Nanobody substitutions against a DUF2625 domain-containing protein

The nanobody covers a surface of loop, strand and helix on a DUF2625 domain-containing protein from Myxococcota, where hydrophobic side chains lie beside acidic ones. All structures and outcomes here are computed predictions, with no experimental check.

Target sequence: MPVSREDGQRTLESLQVSTRSPMGALAFHTGGLLVDHGWLRILGGGCDEFPRALDRWNHVGATPRCHHGLLIADDLVGGFFAWFREPRTIHYLAPDTLEWEDLGFGYTDWLRWTFTEAFRTFASDFRWDGWEKEVPRADQALGIYPPLFTEKSHISKRARRAVPIDEVWLLINQFADQLRTE

Starting nanobody: QVQLVESGGGVVQTGDSLMLSCTVSGHTSGIQAVGWFRQTPRKQREFVAAIRLENDHPIYGNSVKGRFTVSRDNAKNMVYLRMNSLKPEDTAVYFCAVIASLYPRYSKESDYDYWGQGTQVTVSS

Backbone model:
Amino acid sequence: MPVSREDGQRTLESLQVSTRSPMGALAFHTGGLLVDHGWLRILGGGCDEFPRALDRWNHVGATPRCHHGLLIADDLVGGFFAWFREPRTIHYLAPDTLEWEDLGFGYTDWLRWTFTEAFRTFASDFRWDGWEKEVPRADQALGIYPPLFTEKSHISKRARRAVPIDEVWLLINQFADQLRTE
Amino acid sequence: QVQLVESGGGVVQTGDSLMLSCTVSGHTSGIQAVGWFRQTPRKQREFVAAIRLENDHPIYGNSVKGRFTVSRDNAKNMVYLRMNSLKPEDTAVYFCAVIASLYPRYSKESDYDYWGQGTQVTVSS
Repeated sequence: MPVSREDGQRTLESLQVSTRSPMGALAFHTGGLLVDHGWLRILGGGCDEFPRALDRWNHVGATPRCHHGLLIADDLVGGFFAWFREPRTIHYLAPDTLEWEDLGFGYTDWLRWTFTEAFRTFASDFRWDGWEKEVPRADQALGIYPPLFTEKSHISKRARRAVPIDEVWLLINQFADQLRTE
Repeated sequence: QVQLVESGGGVVQTGDSLMLSCTVSGHTSGIQAVGWFRQTPRKQREFVAAIRLENDHPIYGNSVKGRFTVSRDNAKNMVYLRMNSLKPEDTAVYFCAVIASLYPRYSKESDYDYWGQGTQVTVSS
């Protein structure tokens, strides 16, 4: 997706990265990427069709949105990808476990992986027939009820509706906090 | 067709250390990771640790992080689980297993393609 030169430059400067890094190049040259028919949303510099920038979504320069590192992407079912500071790998906050799962990739290898058959297999665990027709705007995900971390009923039998992604982020963390204190 | 053999199990006391070995043989090309799981009689298998073979990156379950270390000897096709500061709660049958696909959900038992027979670890109080 296209990004304005001004928005791309602002994103690079806020993150203090250059276009020599894959993340810097993506933020400077794109508003973000929609992968696999819009299942996965990879954050970039922001644009009209992808109205979240990597730096602004993460609150760079303020209290960070994710305490572990930088949120770099999310998927249709409310899973979140973050580049952790320690270990320095991509982790997935899984909606079915409510835990950050270490994927063992650095950013570049993770990005390549998202374009492979292996990613589609990873994603298929959360899919249902016709999911492509339910893809919301890039600043939304599907709120799923009952939540995926409850009973193991198939997702096709659950209610789904578009919810703003910031509300999905708050809700998944609230559920994760509740389960850890019980 | 991959064969996995665990060794090094036994009876130890609380606070002791123990090292388990997993020998991986057979058609080993394409193996992406080796993982360790453990099971008590009344519970599902619990993820313990895994190691990605591409970059030797270790991944740990929350209950063992900081106490256990996973490593490998590439020349001998062996993977090790060093268990320090053992507690009675660590008593279980320990299994090694492999993922033969690029499937990074290392804690997910159903993603592992081949399993060993298990080795008993008993930690007395």

Numbering is sequential along each chain and follows no antibody scheme. Binder positions 52 to 59 lie in CDR2, and 99 to 113 in CDR3. Each variant is built from and compared with the parent, the best design so far. Residues belong to the binder unless marked as the target's.

1. Pro104Gly and Tyr106Trp replace a proline nestled against target Leu103, Phe105, Trp113 and Phe122, and a tyrosine on target Leu103. Introduce them and the prediction is a steep decline in binding. Trp106 adds a hydrogen bond to the backbone of target Leu103, but Gly104 only grazes the aromatic rings, and CDR2 loosens from target Gly104. Losing the proline's hydrophobic contact probably outweighs the new bond.

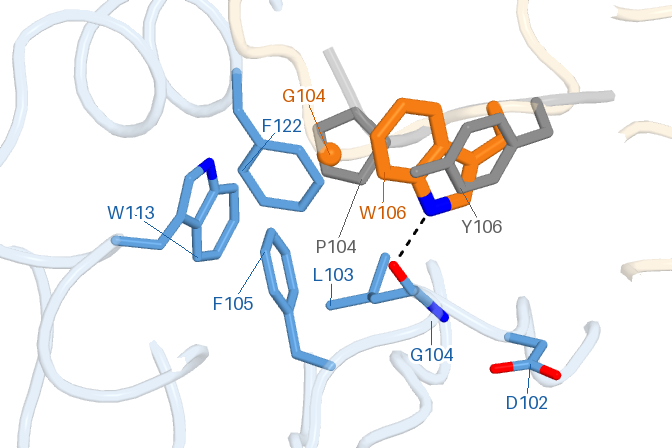
Pro104Gly and Tyr106Trp, with old side chains gray, new ones orange, and target residues including Leu103, Phe105, Trp113 and Phe122 blue. Dashes in these pictures mark polar contacts in a single prediction; the text counts only contacts that most of the models share.

2. Tyr103Gln removes a ring lying on target Thr121 and Phe122; Arg105Ser removes salt bridges to target Asp96 and Glu101, plus contact with target Phe122. Note: the pair is expected to weaken the complex greatly. The binder shifts, with Gln103 making little contact and Ser105 bonding backbone to backbone with target Leu103. Glu54 gains contacts, while Lys108 loses its salt bridge to target Asp125. The original side chains may hold CDR3 in register.

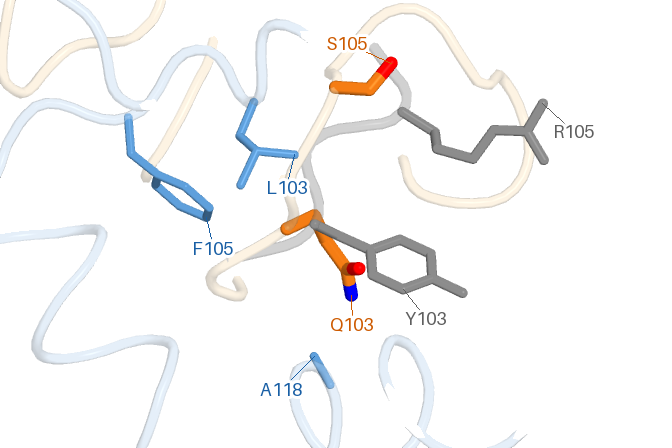
Arg105Ser and Tyr103Gln near target Leu103, Phe105 and Ala118, with the parent superposed on the variant's pose.

3. Leu102Phe, Arg105Leu and Tyr106Leu alter the leucine on target Ala118, the salt-bridging arginine and the tyrosine on target Leu103. They leave the nanobody a much weaker predicted binder. No reliable placement emerges, so there are no contacts to interpret, though leucine cannot replace arginine's charge pairing.

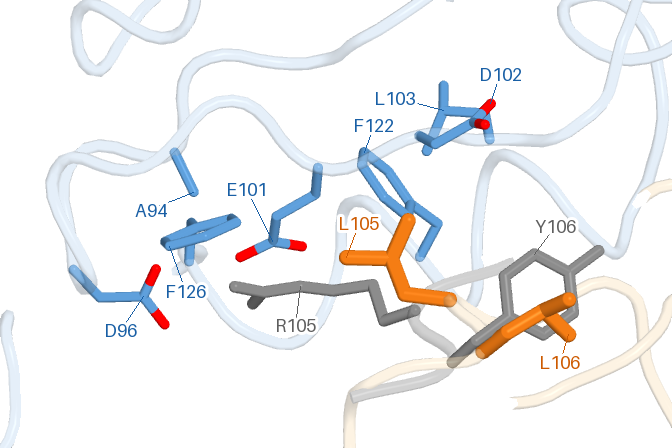
Arg105Leu and Tyr106Leu, superposed on the parent's pose near target Asp96, Glu101, Leu103 and Phe122.

4. His57Gln, Leu102Tyr and Pro104Met change both contacting loops. His57 touches target Pro87, Thr89 and Gly104 and hydrogen-bonds to target Asp102; Leu102 and Pro104 cover the hydrophobic patch. Following these substitutions, modelled binding is sharply reduced. The arrangement of the complex is uncertain, and the loss cannot be assigned to any one change.

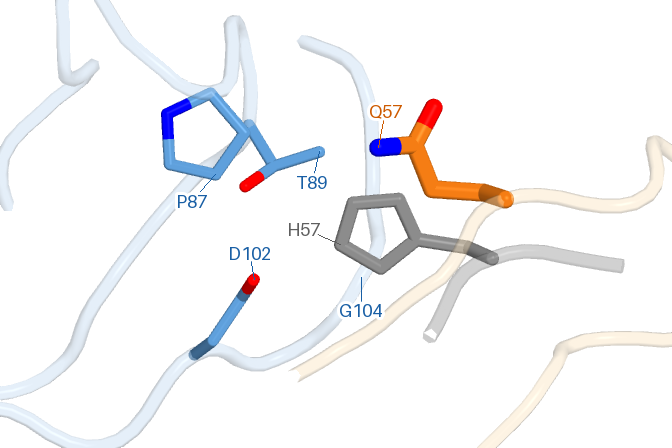
His57Gln with target Pro87, Thr89, Asp102 and Gly104.

5. Tyr103Trp, Pro104Lys and Tyr106Thr replace residues that together cover the target from Leu103 across to Thr121 and Phe122. Consider this set, which is predicted to worsen binding severely. Trp103 takes over the proline's partners, Lys104 finds no lasting contact, and Thr106 merely brushes target Asp102. Covering the patch is apparently not enough; the proline may also shape the loop.

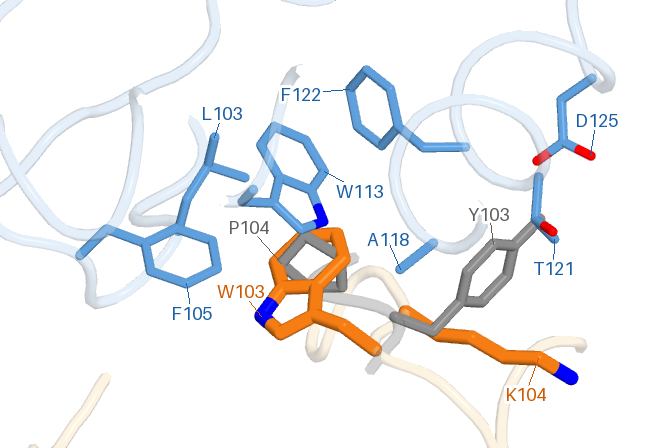
Tyr103Trp and Pro104Lys with target Leu103, Phe105, Trp113 and Phe122.

6. Arg52Leu, Leu102Phe and Tyr103His come next. Arg52 lies against target Gly104 and Phe105, hydrogen-bonding to the glycine's backbone; Leu102 meets target Ala118, and Tyr103 target Thr121 and Phe122. Introduce all three and what you get is an improvement in predicted binding. Phe102 now reaches target Phe105 and Trp113 as well as Ala118. Leu52 stays on target Gly104 and His103 on target Thr121. CDR2 loses its hydrogen bonds to that glycine, but Glu54 no longer sits near the like charge of target Asp109. Better aromatic packing and less repulsion are plausible causes, neither isolated. This variant becomes the parent.

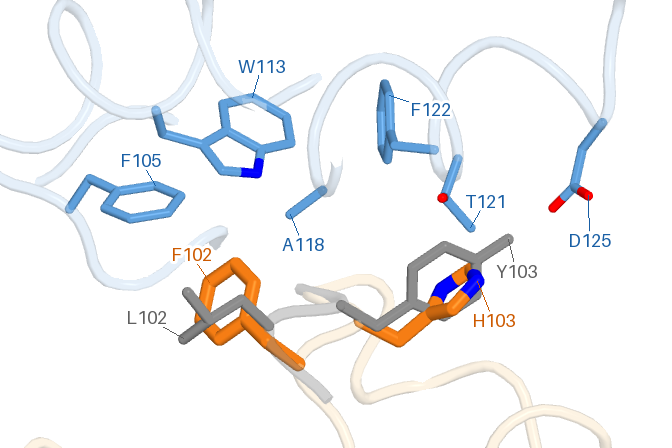
Leu102Phe and Tyr103His with target Phe105, Trp113, Ala118 and Thr121.

7. Ile59Phe and Ser107Gln enlarge an isoleucine resting on target Asp102 and a serine just reaching target Glu101. Note: they are expected to weaken the complex substantially. Phe59 extends to target Gly104, which Leu52 no longer contacts, and Gln107 only skims the target strand. The larger ring may crowd Leu52 aside.

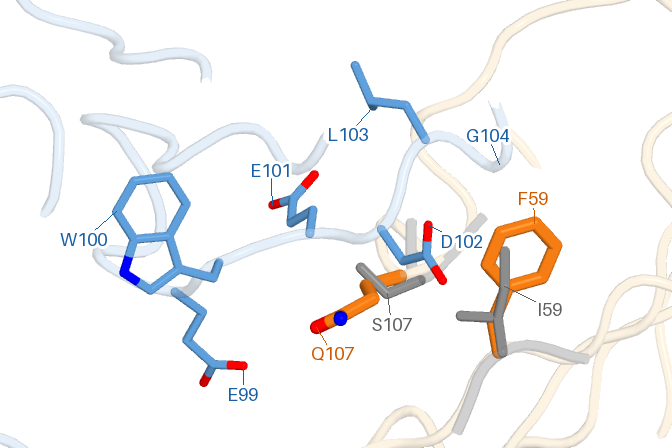
Ile59Phe and Ser107Gln with target Glu99, Glu101, Asp102 and Gly104.

8. His57Tyr, Arg105Thr and Ser107Tyr change the histidine on target Pro87 and Asp102, the arginine bridging target Asp96 and Glu101, and the serine beside that glutamate. They leave a far weaker binder in the prediction. The nanobody docks differently, with Tyr57 on target Phe149, Thr150 and Phe175, and Tyr107 on target Leu171. Loss of the arginine's salt bridges may release it from the original site.

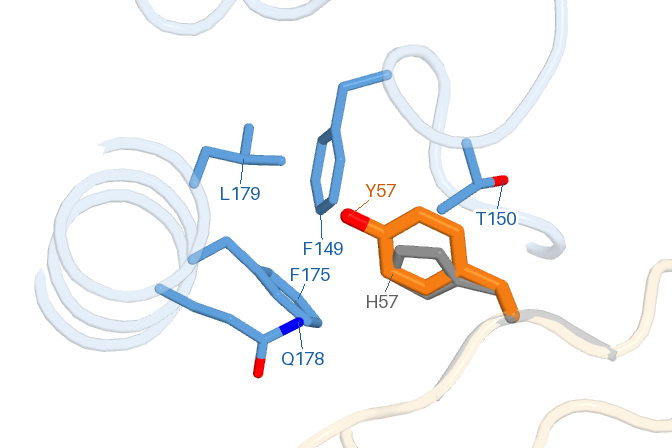
His57Tyr near target Phe149, Thr150 and Phe175, with the parent superposed on the variant's pose.

9. Phe102Ser, Arg105Tyr and Ser107His remove the ring on target Phe105, Trp113 and Ala118, the salt-bridging arginine and the serine near target Glu101. Following these changes, computed binding falls steeply. The binder has no dependable position, plausibly because hydrophobic and charged anchors disappear together.

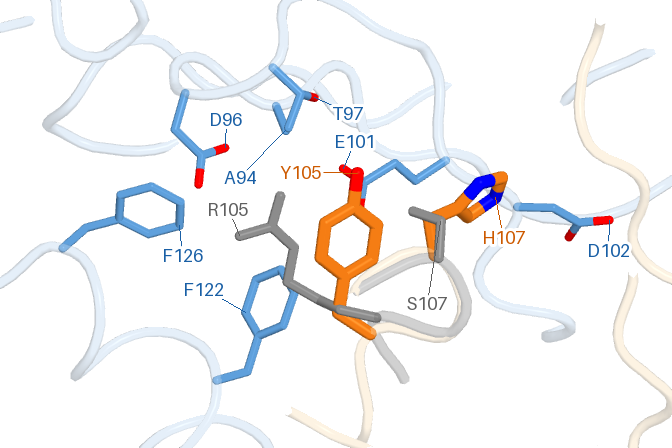
Arg105Tyr and Ser107His, superposed on the parent's pose near target Asp96, Glu101 and Phe122.

10. Ser101Thr and Asp111Asn affect residues with no persistent target contact in the parent. Consider this pair, which is predicted to improve binding. Neither new residue engages the target, but His103 gains contact with target Phe122. Removing a negative charge near an acidic surface may help, as may a small loop adjustment. Both substitutions are carried forward.

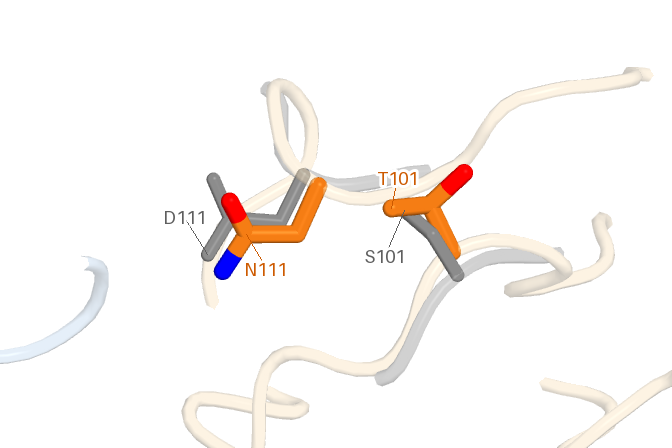
Asp111Asn and Ser101Thr, with no target residue near enough to draw.

11. Arg105His and Ser107Pro replace the arginine paired with target Asp96 and Glu101 and the serine at the interface's edge. Introduce them and predicted binding drops sharply. No trustworthy docking results. Histidine is shorter and mostly neutral, so probably cannot sustain the salt bridges, and proline may distort the loop.

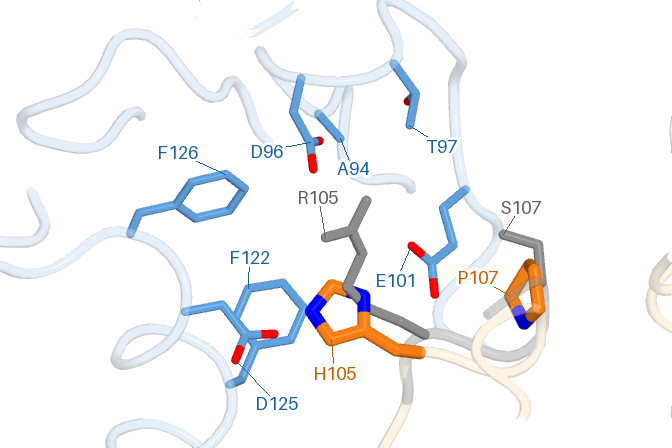
Arg105His and Ser107Pro with target Asp96, Glu101 and Phe122.

12. Leu53Trp, Ile99Gln and Ala100Val change loop residues that make no regular contact with the target. Note: together they are expected to strengthen the complex. The replacements also stay off the target, so contacts do not explain the gain; an effect on loop shape is possible. This variant is the new parent.

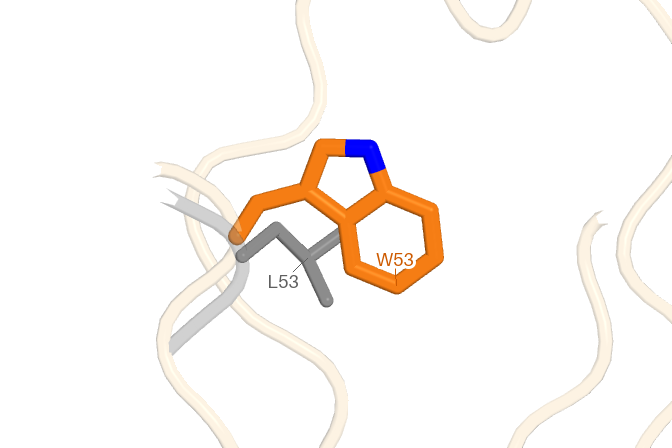
Leu53Trp, with no target residue near enough to draw.

13. His103Lys, Pro104Met and Ser107Met replace the histidine, which now touches target Phe122 and hydrogen-bonds to target Asp125, the proline on the hydrophobic patch and the serine near target Glu101. They leave a much weaker predicted binder. Met107 gains contact with target Glu101, but Lys103 drops the hydrogen bond and scarcely reaches target Phe122, which Met104 also loses. Flexible chains seem to fit here less well than compact rings.

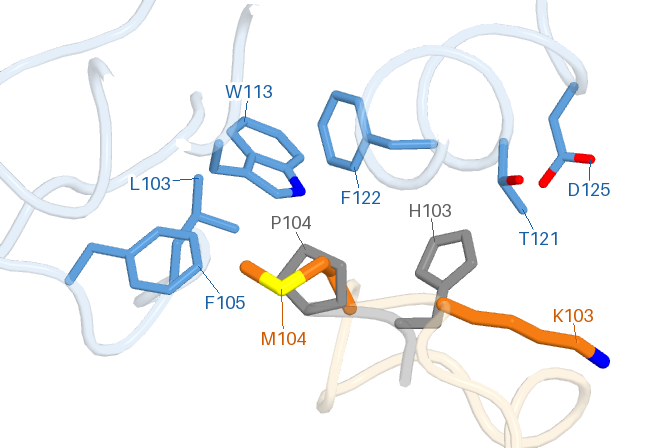
Pro104Met and His103Lys with target Phe105, Trp113, Phe122 and Asp125.

14. Leu52Trp and Lys108Ile replace the leucine on target Gly104 and a lysine now salt-bridged to target Asp96. Following this pair, modelled binding is greatly reduced. The binder cannot be placed with any certainty. Tryptophan may be too bulky against the target loop, and isoleucine offers the aspartate no charge.

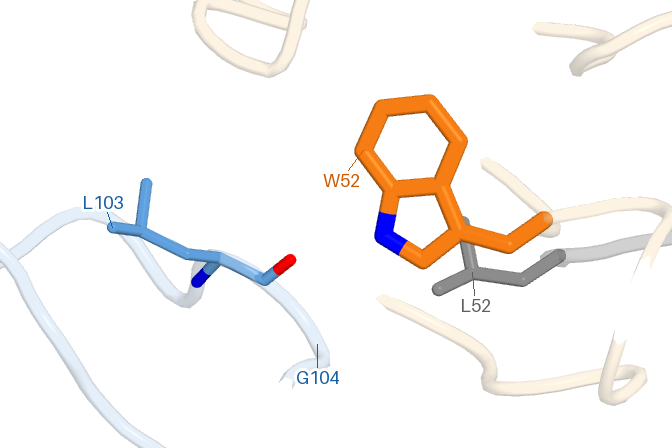
Leu52Trp with target Leu103 and Gly104.

15. Leu52Tyr, His57Trp and His103Gln alter contacts with, respectively, target Gly104, target Pro87 and Asp102, and target Phe122 and Asp125. Consider this combination, which is predicted to worsen binding markedly. Trp57 keeps the histidine's partners and adds others, but Tyr52 makes only glancing contact. Gln103 hydrogen-bonds to the backbone of target Ala118, and Lys108 switches from target Asp96 to Asp125. The contacts do not clearly explain so large a loss, though bulk at position 52 is again a suspect.

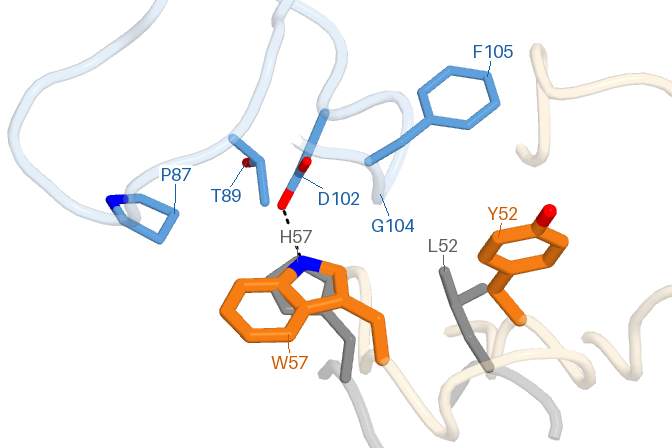
His57Trp and Leu52Tyr with target Pro87, Thr89, Asp102 and Gly104.

16. Gln32Glu, His57Tyr and His103Asn change a CDR1 residue clear of the interface and the histidines bonded to target Asp102 and Asp125. Introduce them and there is essentially no shift in predicted binding. Tyr57 hydrogen-bonds to target Thr89 and Asp102, while Asn103 makes only faint contact and Tyr106 leaves target Leu103. Gains and losses may cancel. The parent stays.

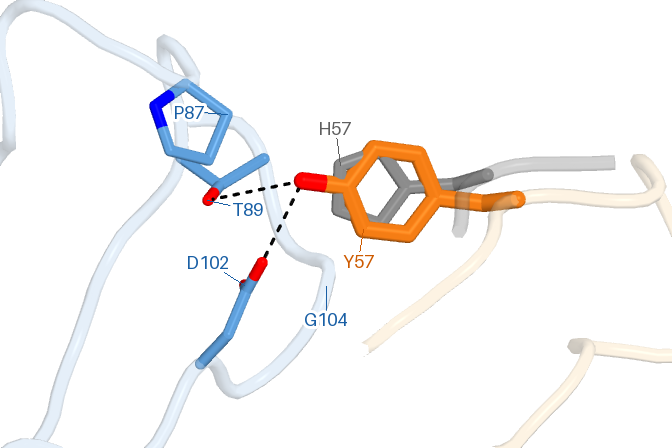
His57Tyr with target Pro87, Thr89, Asp102 and Gly104.

17. His57Tyr, Thr101Val and Asp113Asn change the histidine on target Pro87 and Asp102 and two residues without stable target contacts. They leave a binder predicted to be about equally good. Tyr57 again bonds to target Thr89 and Asp102 while giving up target Pro87, and the others remain uninvolved. Tyrosine looks like an even exchange, and the parent is kept.

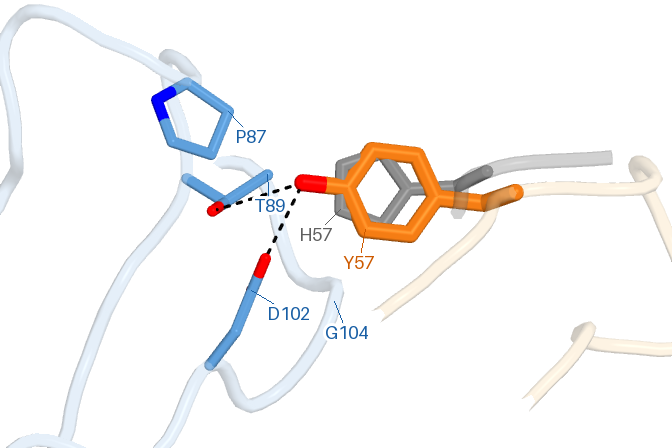
His57Tyr beside target Pro87, Thr89, Asp102 and Gly104.

The best design is variant 12, with a confidently modelled interface and far better predicted binding than the start. It carries Arg52Leu, Leu53Trp, Ile99Gln, Ala100Val, Ser101Thr, Leu102Phe, Tyr103His and Asp111Asn.

Final sequence: QVQLVESGGGVVQTGDSLMLSCTVSGHTSGIQAVGWFRQTPRKQREFVAAILWENDHPIYGNSVKGRFTVSRDNAKNMVYLRMNSLKPEDTAVYFCAVQVTFHPRYSKESNYDYWGQGTQVTVSS

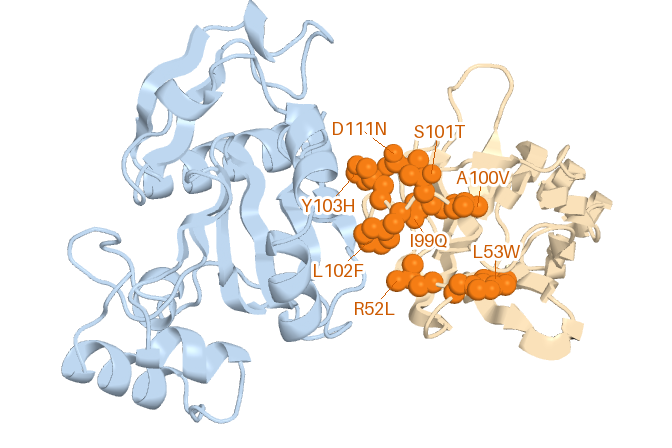
The final complex, with the target pale blue, the binder pale orange and side chains that differ from the start as orange spheres.

The predictions favor a CDR3 that sets rings on the target's hydrophobic patch and positive charges on its acidic border. Every variant combines substitutions, so preferences at single positions are inferences. Phe102 covers target Phe105 and Ala118, Pro104 fits among target Leu103, Phe105, Trp113 and Phe122, and Tyr106 rests on target Leu103. His103 supplies both a ring for target Phe122 and a hydrogen bond for target Asp125. Arg105 pairs with target Asp96 and Glu101, supported by Lys108.

In CDR2, the predictions favor medium aliphatic side chains at 52 and 59, and a hydrogen-bonding ring, histidine or tyrosine, at 57. Loop positions outside the interface can also improve computed binding. The changes to avoid are replacing Pro104 or Arg105, enlarging Ser107, and placing bulky aromatics at 52 or 59: every variant containing one of these is predicted to bind far worse.